# Fitting a minibinder to a Dps-family ferritin

A tryptophan sits on one helix of our target, a Dps-family ferritin from Acetobacteraceae, offering a broad aromatic face and a ring NH that can donate a hydrogen bond. Our 68-residue minibinder lies across this site. None of these binders has been made or tested; every structure and outcome is computed.

Target: MDQVESAAPNAFLRDVRAISARMHGALLDEESEGADPALVLLQSALTAEILCVWRYTMMSVSLAGLKQPRIGAEFQEQANDERRHMVAIAQRIRELGGTPDFSPHGLETRFGEFGTRADLAGLVEQNLAAEREVIGLYRRMIDHFEPHDPVTALMLTNILEEESEHATDMQDLLSIETGGHG

Starting binder: MTPEETRRAIYELFRERLAAPDSLDAVVDVMELADAYRRSQSDDDPASAEESNERGERLIEEFRERYR

At the outset, the binder's first helix covers the target's Trp54, Met58 and Val61. A loop passes the target's Phe102, and the second helix runs from its Arg83 toward its Ala64. Each design is made from the best one so far, called the parent, and compared with it.

## The first helix and the target's Trp54

Problem: Are alanine in place of the binder's Arg7 and isoleucine in place of its Arg15, taken together, a favourable change?

Solution: Yes, the prediction is favourable, and this design becomes the parent. Position 7 trades the target's Val61 and Ser62 for Phe111. Position 15 leaves the target's Trp54 to settle against Pro104, Leu107 and Glu108. Compact nonpolar side chains probably suit this largely greasy loop better than long charged ones, though we cannot divide the credit between the replacements.

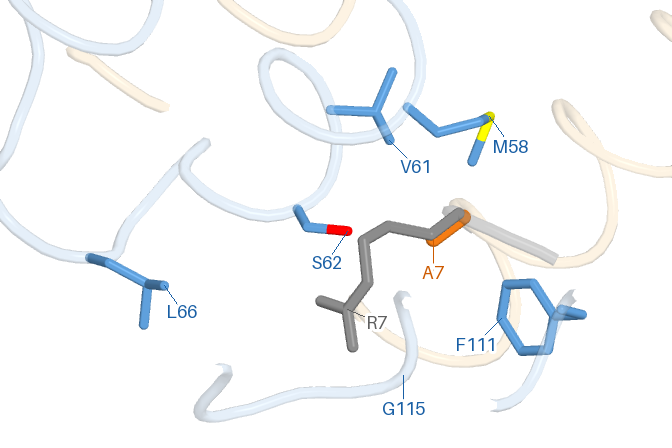
Alanine in place of binder Arg7, near target Val61, Ser62 and Phe111, with the old side chain gray, the new one orange and target residues blue. Dashes in these pictures mark polar contacts in a single prediction; the text goes by what most predictions agree on, which may be fewer bonds.

Problem: Does tyrosine in place of Phe14, in the binder's first helix, make a weaker binder?

Solution: Yes, a much weaker one is predicted. Phenylalanine rests against the target's Val53 and Trp54. Tyrosine keeps Trp54 and hydrogen-bonds to the backbone of target Phe102, but loses Val53, while binder Ile10 and Met31 also give up contacts. The added hydroxyl seems to disturb a close nonpolar fit, at a cost the new bond cannot repay.

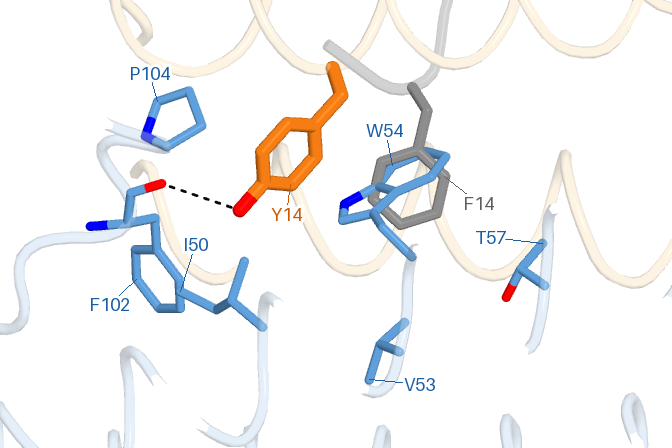
Tyrosine in place of binder Phe14, with target Val53, Trp54 and Phe102.

## From the target's Gln76 to its Trp54

Problem: Do leucine in place of Asp35 and histidine in place of Gln41, both in the binder's second helix, weaken or strengthen its grip?

Solution: They weaken the modelled grip greatly. Leucine still meets the target's Gln76, as aspartate does, while position 41 moves from target Ala64 to Leu66. Binder Arg38 rearranges, and Met31 loses target Asn80. A greasy side chain may suit the polar Gln76 poorly, or the rigid histidine may fit badly; this pair cannot tell us which.

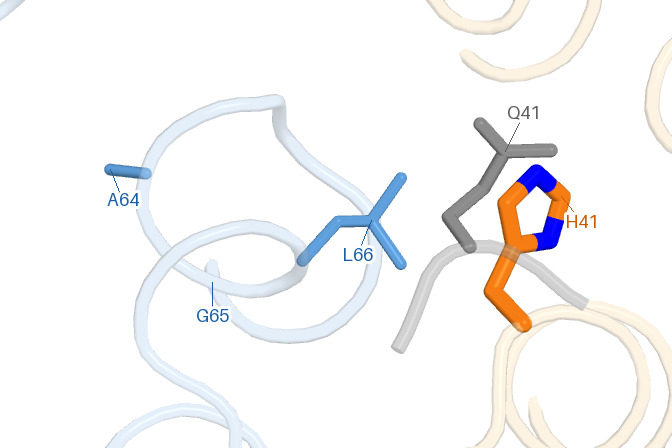
Histidine in place of binder Gln41, near target Ala64, Gly65 and Leu66.

Problem: Does histidine in place of Tyr11, in the binder's first helix, favour binding or disfavour it?

Solution: It favours predicted binding, and we carry it forward. Tyrosine lies among the target's Trp54, Met58 and Phe111 and hydrogen-bonds to the backbone of Leu107 and Arg110. Histidine keeps those three nonpolar neighbours, bonds to the backbone of Leu107 and Glu108, and adds a hydrogen bond to Trp54 itself. Its smaller ring, able both to donate and to accept, apparently links the target's helix and loop more neatly.

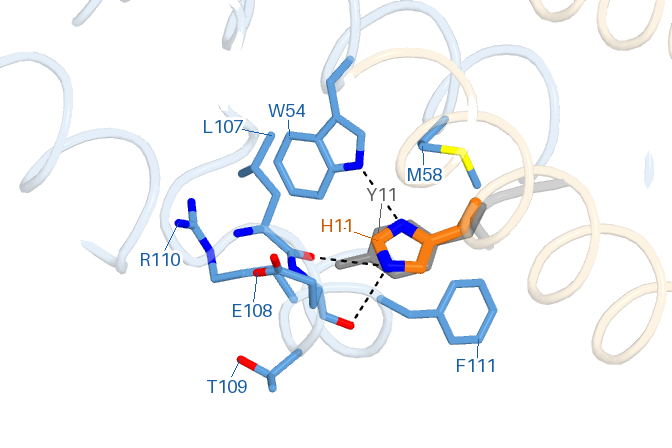
Histidine in place of binder Tyr11, among target Trp54, Met58, Leu107, Glu108 and Phe111.

## Along the second helix and its flanking loops

Problem: If we built the binder with methionine in place of Gln41, would it beat the parent?

Solution: Probably not; they come out even in the prediction, so the parent stays. Both side chains touch the target's Ala64, but methionine lacks glutamine's hydrogen bond to Lys67. Elsewhere, binder Leu24 gains target Ala90. In this parent, the bond appears dispensable.

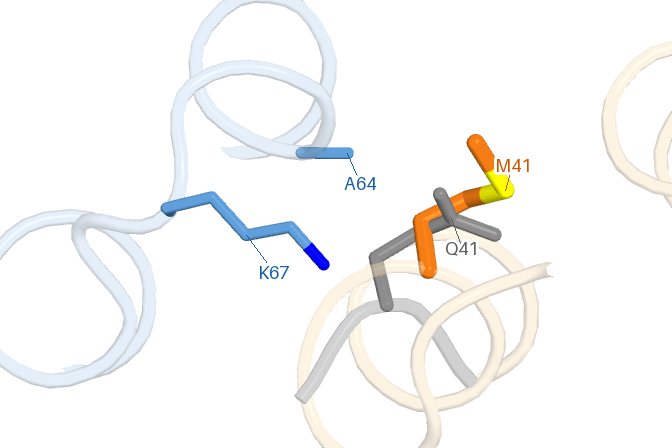
Methionine in place of binder Gln41, beside target Ala64 and Lys67.

Problem: Is threonine in place of Asp44, in the loop after the binder's second helix, a favourable change?

Solution: It is computed to be neutral, and we keep aspartate. A salt bridge with the target's Arg70 disappears, and threonine finds no lasting partner, although binder Ser42 gains target Pro69. A charge pair at the rim may be worth little because water competes for both partners.

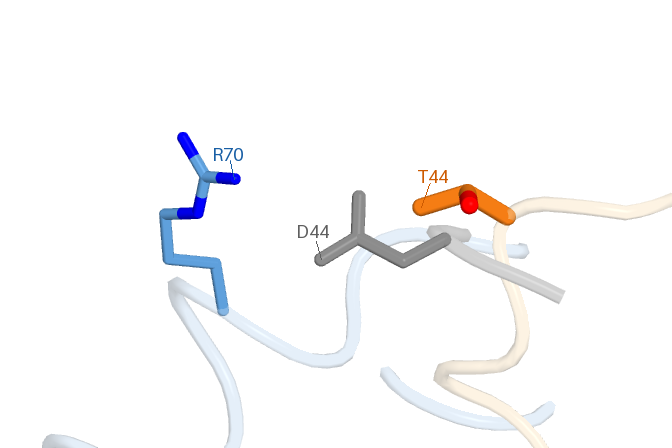
Threonine in place of binder Asp44, near target Arg70.

Problem: Does alanine in place of Met31, in the binder's second helix, make a weaker binder?

Solution: Yes, far weaker, by prediction. Methionine reaches the target's Val53, Ala79, Asn80 and Arg83, and its backbone hydrogen-bonds to Gln76. Alanine retains only Arg83. The long, flexible side chain presumably fills a hollow between the target's helices that a methyl group leaves empty.

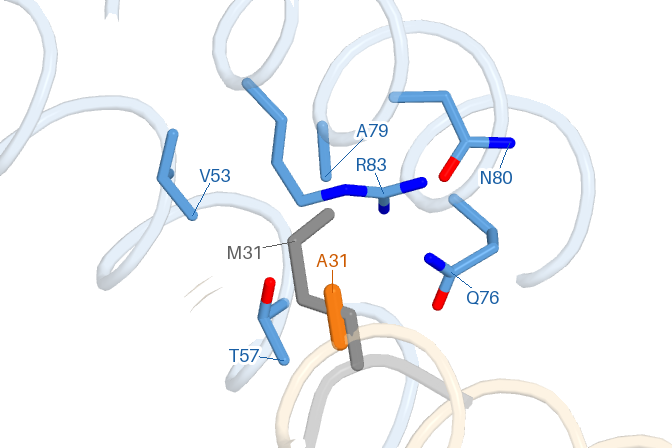
Alanine in place of binder Met31, facing target Val53, Gln76, Ala79, Asn80 and Arg83.

Problem: Do leucine in place of Val27 and glutamine in place of Asp44, both in binder loops, weaken or strengthen the grip?

Solution: Neither; the predicted grip is essentially unchanged, and the parent stands. Valine only grazes the target's Val53 and Met86, whereas leucine makes fuller contact with Met86. Glutamine gives up the salt bridge to target Arg70 and merely brushes Lys67. The effects might cancel, but the threonine result already suggests that this bridge matters little.

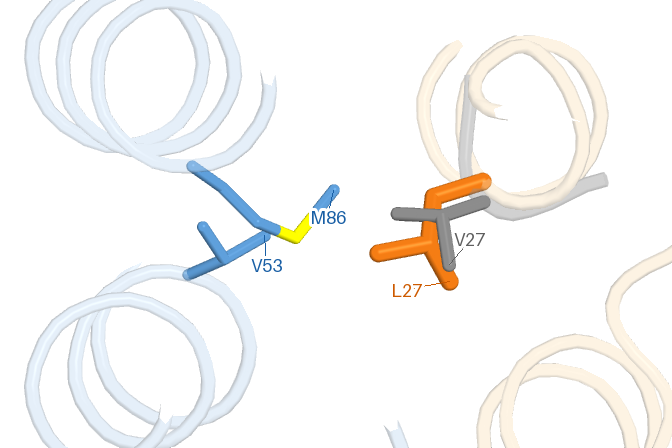
Leucine in place of binder Val27, near target Val53 and Met86.

## Around the target's Trp54 and Phe111

Problem: Do arginine in place of His11 and lysine in place of Phe14, both in the binder's first helix, favour binding or disfavour it?

Solution: They strongly disfavour it in the model. The binder shifts on the target. Arginine loses histidine's hydrogen bonds and only skims target Phe111, while lysine holds none of phenylalanine's contacts with Val53, Trp54 and Thr57. Binder Glu4, Ala7 and Arg8 all leave Phe111. Burying charges on this nonpolar patch is probably too costly.

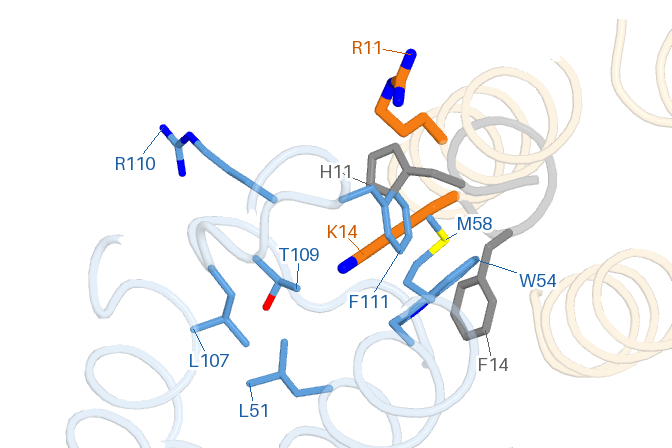
Arginine in place of binder His11 and lysine in place of Phe14, with target Trp54, Met58 and Phe111.

Problem: Would a binder with only arginine in place of His11 beat the parent?

Solution: Probably not; it is expected to fall far short. Arginine does lie against the target's Trp54, Met58 and Phe111, but the hydrogen bonds to Trp54 and the loop backbone vanish. Binder Glu4, Ala7 and Arg8 again lose Phe111. This replacement suffices for a large predicted loss, so the previous design cannot tell us what lysine costs by itself.

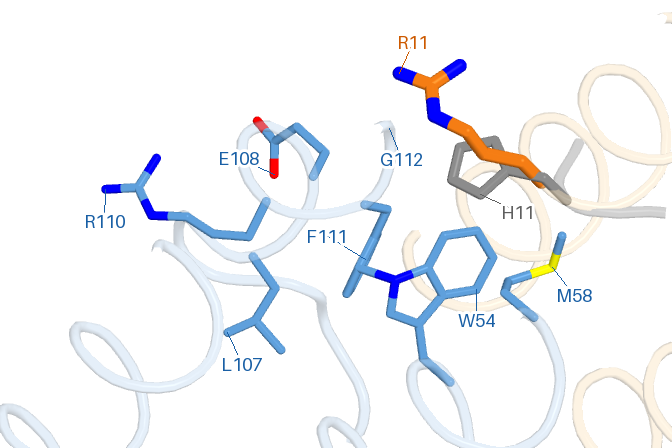
Arginine in place of binder His11, among target Trp54, Met58, Leu107, Glu108 and Phe111.

## Beside the target's Val61 and along the first helix

Problem: Is isoleucine in place of Tyr37, in the binder's second helix, a favourable change?

Solution: No, it is predicted to be unfavourable. Tyrosine covers the target's Val61 and Ala64. Isoleucine makes no steady contact, and binder Gln41 loses Ala64 too. Being nonpolar is apparently not enough here: the side chain needs the reach that the ring provides.

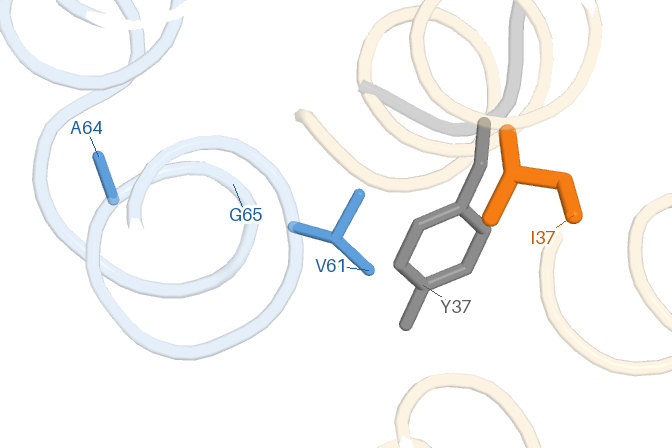
Isoleucine in place of binder Tyr37, near target Val61 and Ala64.

Problem: Does histidine in place of Glu4, near the start of the binder's first helix, make a weaker binder?

Solution: Not weaker, just equivalent in the prediction, so glutamate stays. Histidine keeps the contact with target Phe111 and adds Gly115, while binder His11 loses its bond to the backbone of target Leu107. The gain and loss may offset each other.

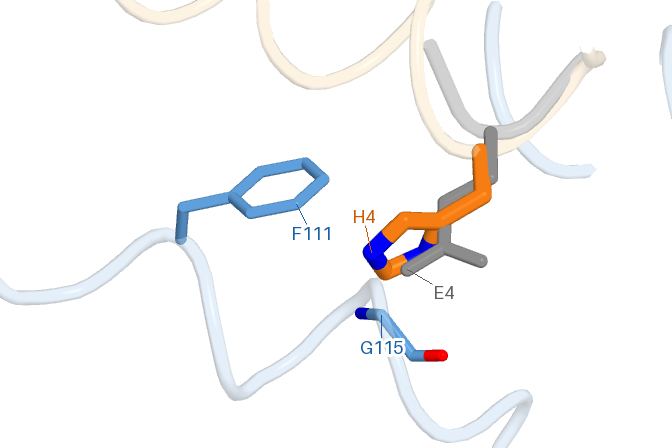
Histidine in place of binder Glu4, beside target Phe111 and Gly115.

Problem: Does alanine in place of Glu16, in the binder's first helix, weaken or strengthen the grip?

Solution: It strengthens the predicted grip, and this design becomes the parent. Neither side chain has a steady contact with the target, so any explanation is indirect. Binder Leu18 and Pro21 gain target Phe102 as Ser23 leaves it, and binder Leu24 exchanges target Val87 for Ala90. Alanine favours helices and might help seat the following loop, but the contacts do not establish a cause.

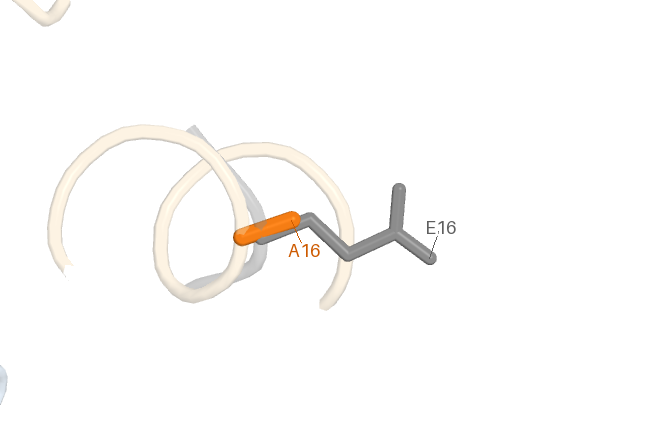
Alanine in place of binder Glu16, with no target residue close enough to be drawn.

## From the target's Lys67 to its Phe102 loop

Problem: In this new parent, does methionine in place of binder Gln41 favour binding or disfavour it?

Solution: This time the computation disfavours it. As before, target Ala64 is kept and the hydrogen bond to Lys67 is lost. Now, however, binder Leu18 and Pro21 also leave target Phe102, and binder Asp25 leaves Arg83. The lost bond cannot alone explain two different outcomes; what a replacement costs seems to depend on its parent.

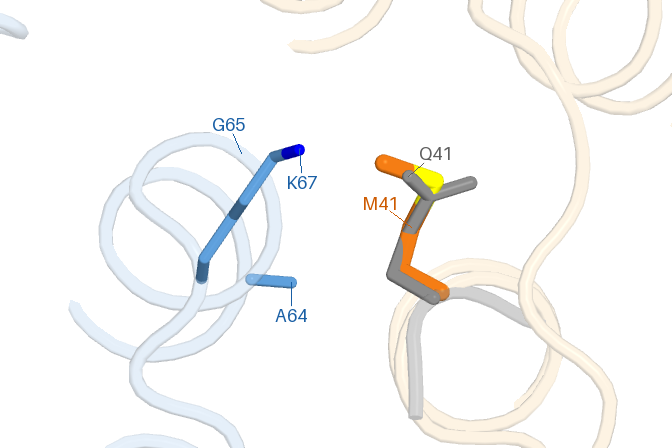
Methionine in place of binder Gln41, near target Ala64, Gly65 and Lys67.

Problem: Would a binder with alanine in place of Val28, at the start of its second helix, beat the parent?

Solution: Probably not; we expect them to be even, and valine stays. Alanine still touches the target's Arg83, although binder Leu18 loses target Phe102. Valine's extra bulk seems to add little.

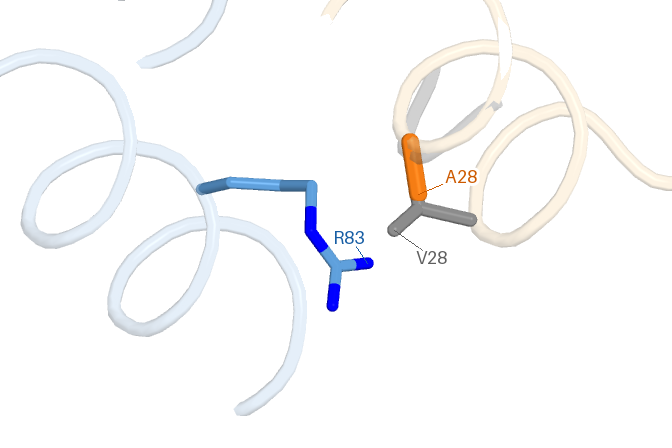
Alanine in place of binder Val28, beside target Arg83.

Problem: Is glutamate in place of Asp35, in the binder's second helix, a favourable change?

Solution: It is neither helpful nor harmful in the model, so we keep aspartate. Both acids meet the target's Gln76, though binder Met31 loses its backbone hydrogen bond to that residue. This polar spot seems to accept either length.

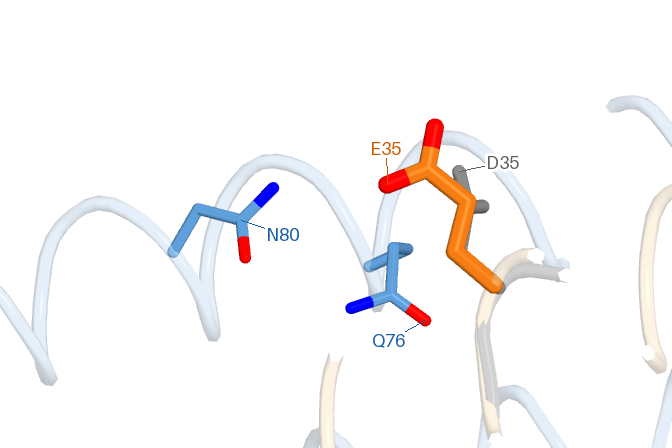
Glutamate in place of binder Asp35, near target Gln76 and Asn80.

Problem: Does alanine in place of Leu24, in the loop after the binder's first helix, make a weaker binder?

Solution: No, the two are predicted to be about equivalent, and the parent stands. Leucine leans on the target's Ala90, Gln91, Arg94 and Phe102, whereas alanine only brushes that area. The contacts do not explain why so little changes. Unlike Met31, this well-connected residue appears able to spare its bulk.

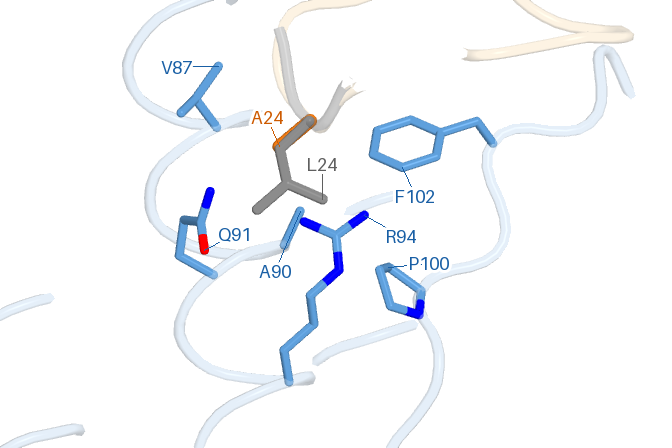
Alanine in place of binder Leu24, near target Ala90, Gln91, Arg94 and Phe102.

Problem: Do alanine in place of Arg17 and arginine in place of Ala19, both in the binder's first helix, weaken or strengthen the grip?

Solution: They weaken the computed grip. Position 17 has no steady target contact either way. Arg19 keeps alanine's contact with target Pro104 and adds a salt bridge to Glu108, but binder Phe14 loses target Thr57 and binder Pro21 loses Phe102. The new bridge may not repay a disturbed fit, though neither replacement can be blamed separately.

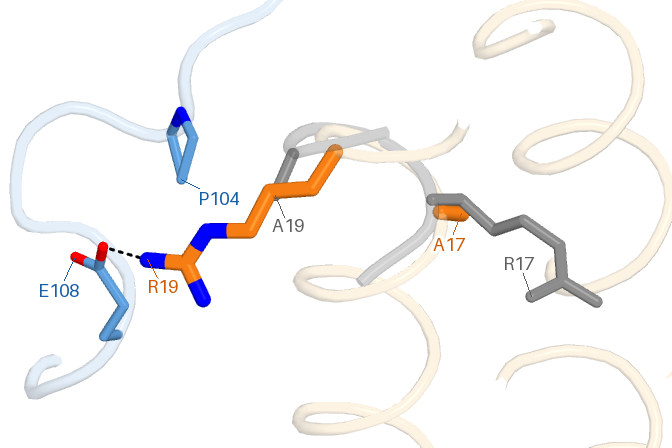
Arginine in place of binder Ala19 and alanine in place of Arg17, with target Pro104 and Glu108.

## What this target wants

The best design carries alanine in place of Arg7, histidine in place of Tyr11, isoleucine in place of Arg15 and alanine in place of Glu16. It is predicted to bind far better than the starting binder, with a confidently modelled interface.

Best binder: MTPEETARAIHELFIARLAAPDSLDAVVDVMELADAYRRSQSDDDPASAEESNERGERLIEEFRERYR

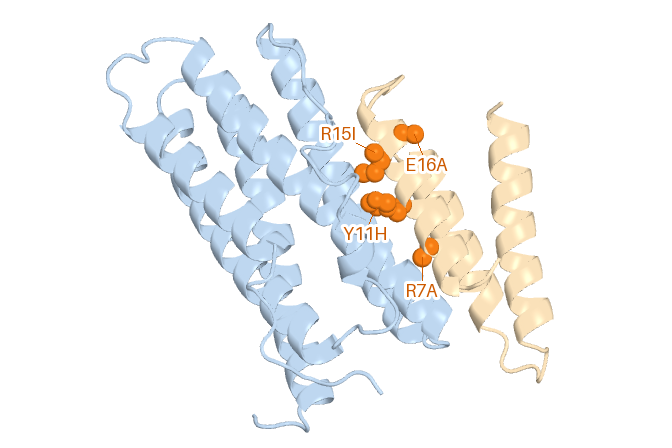
The whole final complex, with the target pale blue, the binder pale orange and the side chains that differ from the start as orange spheres.

The predictions favour a close fit around the target's Trp54. Binder position 11 does best with histidine, a compact ring that hydrogen-bonds to Trp54 and the nearby loop backbone, and position 14 with phenylalanine's purely nonpolar ring. On the second helix, the models favour methionine's length at 31, between target Val53 and Arg83, and tyrosine's reach at 37, over target Val61 and Ala64.

Around this core, they prefer alanine at binder position 7 and isoleucine at 15, judged as a pair, and alanine at 16. Glutamine is the safer choice at 41, and either acid serves at 35. Positions 4, 24, 28 and 44 tolerate the replacements tried.

The predictions argue against arginine at 11, an added hydroxyl at 14, and shortening the side chains at 31 or 37. They also give little reason to chase salt bridges at the rim, especially at the expense of the central fit.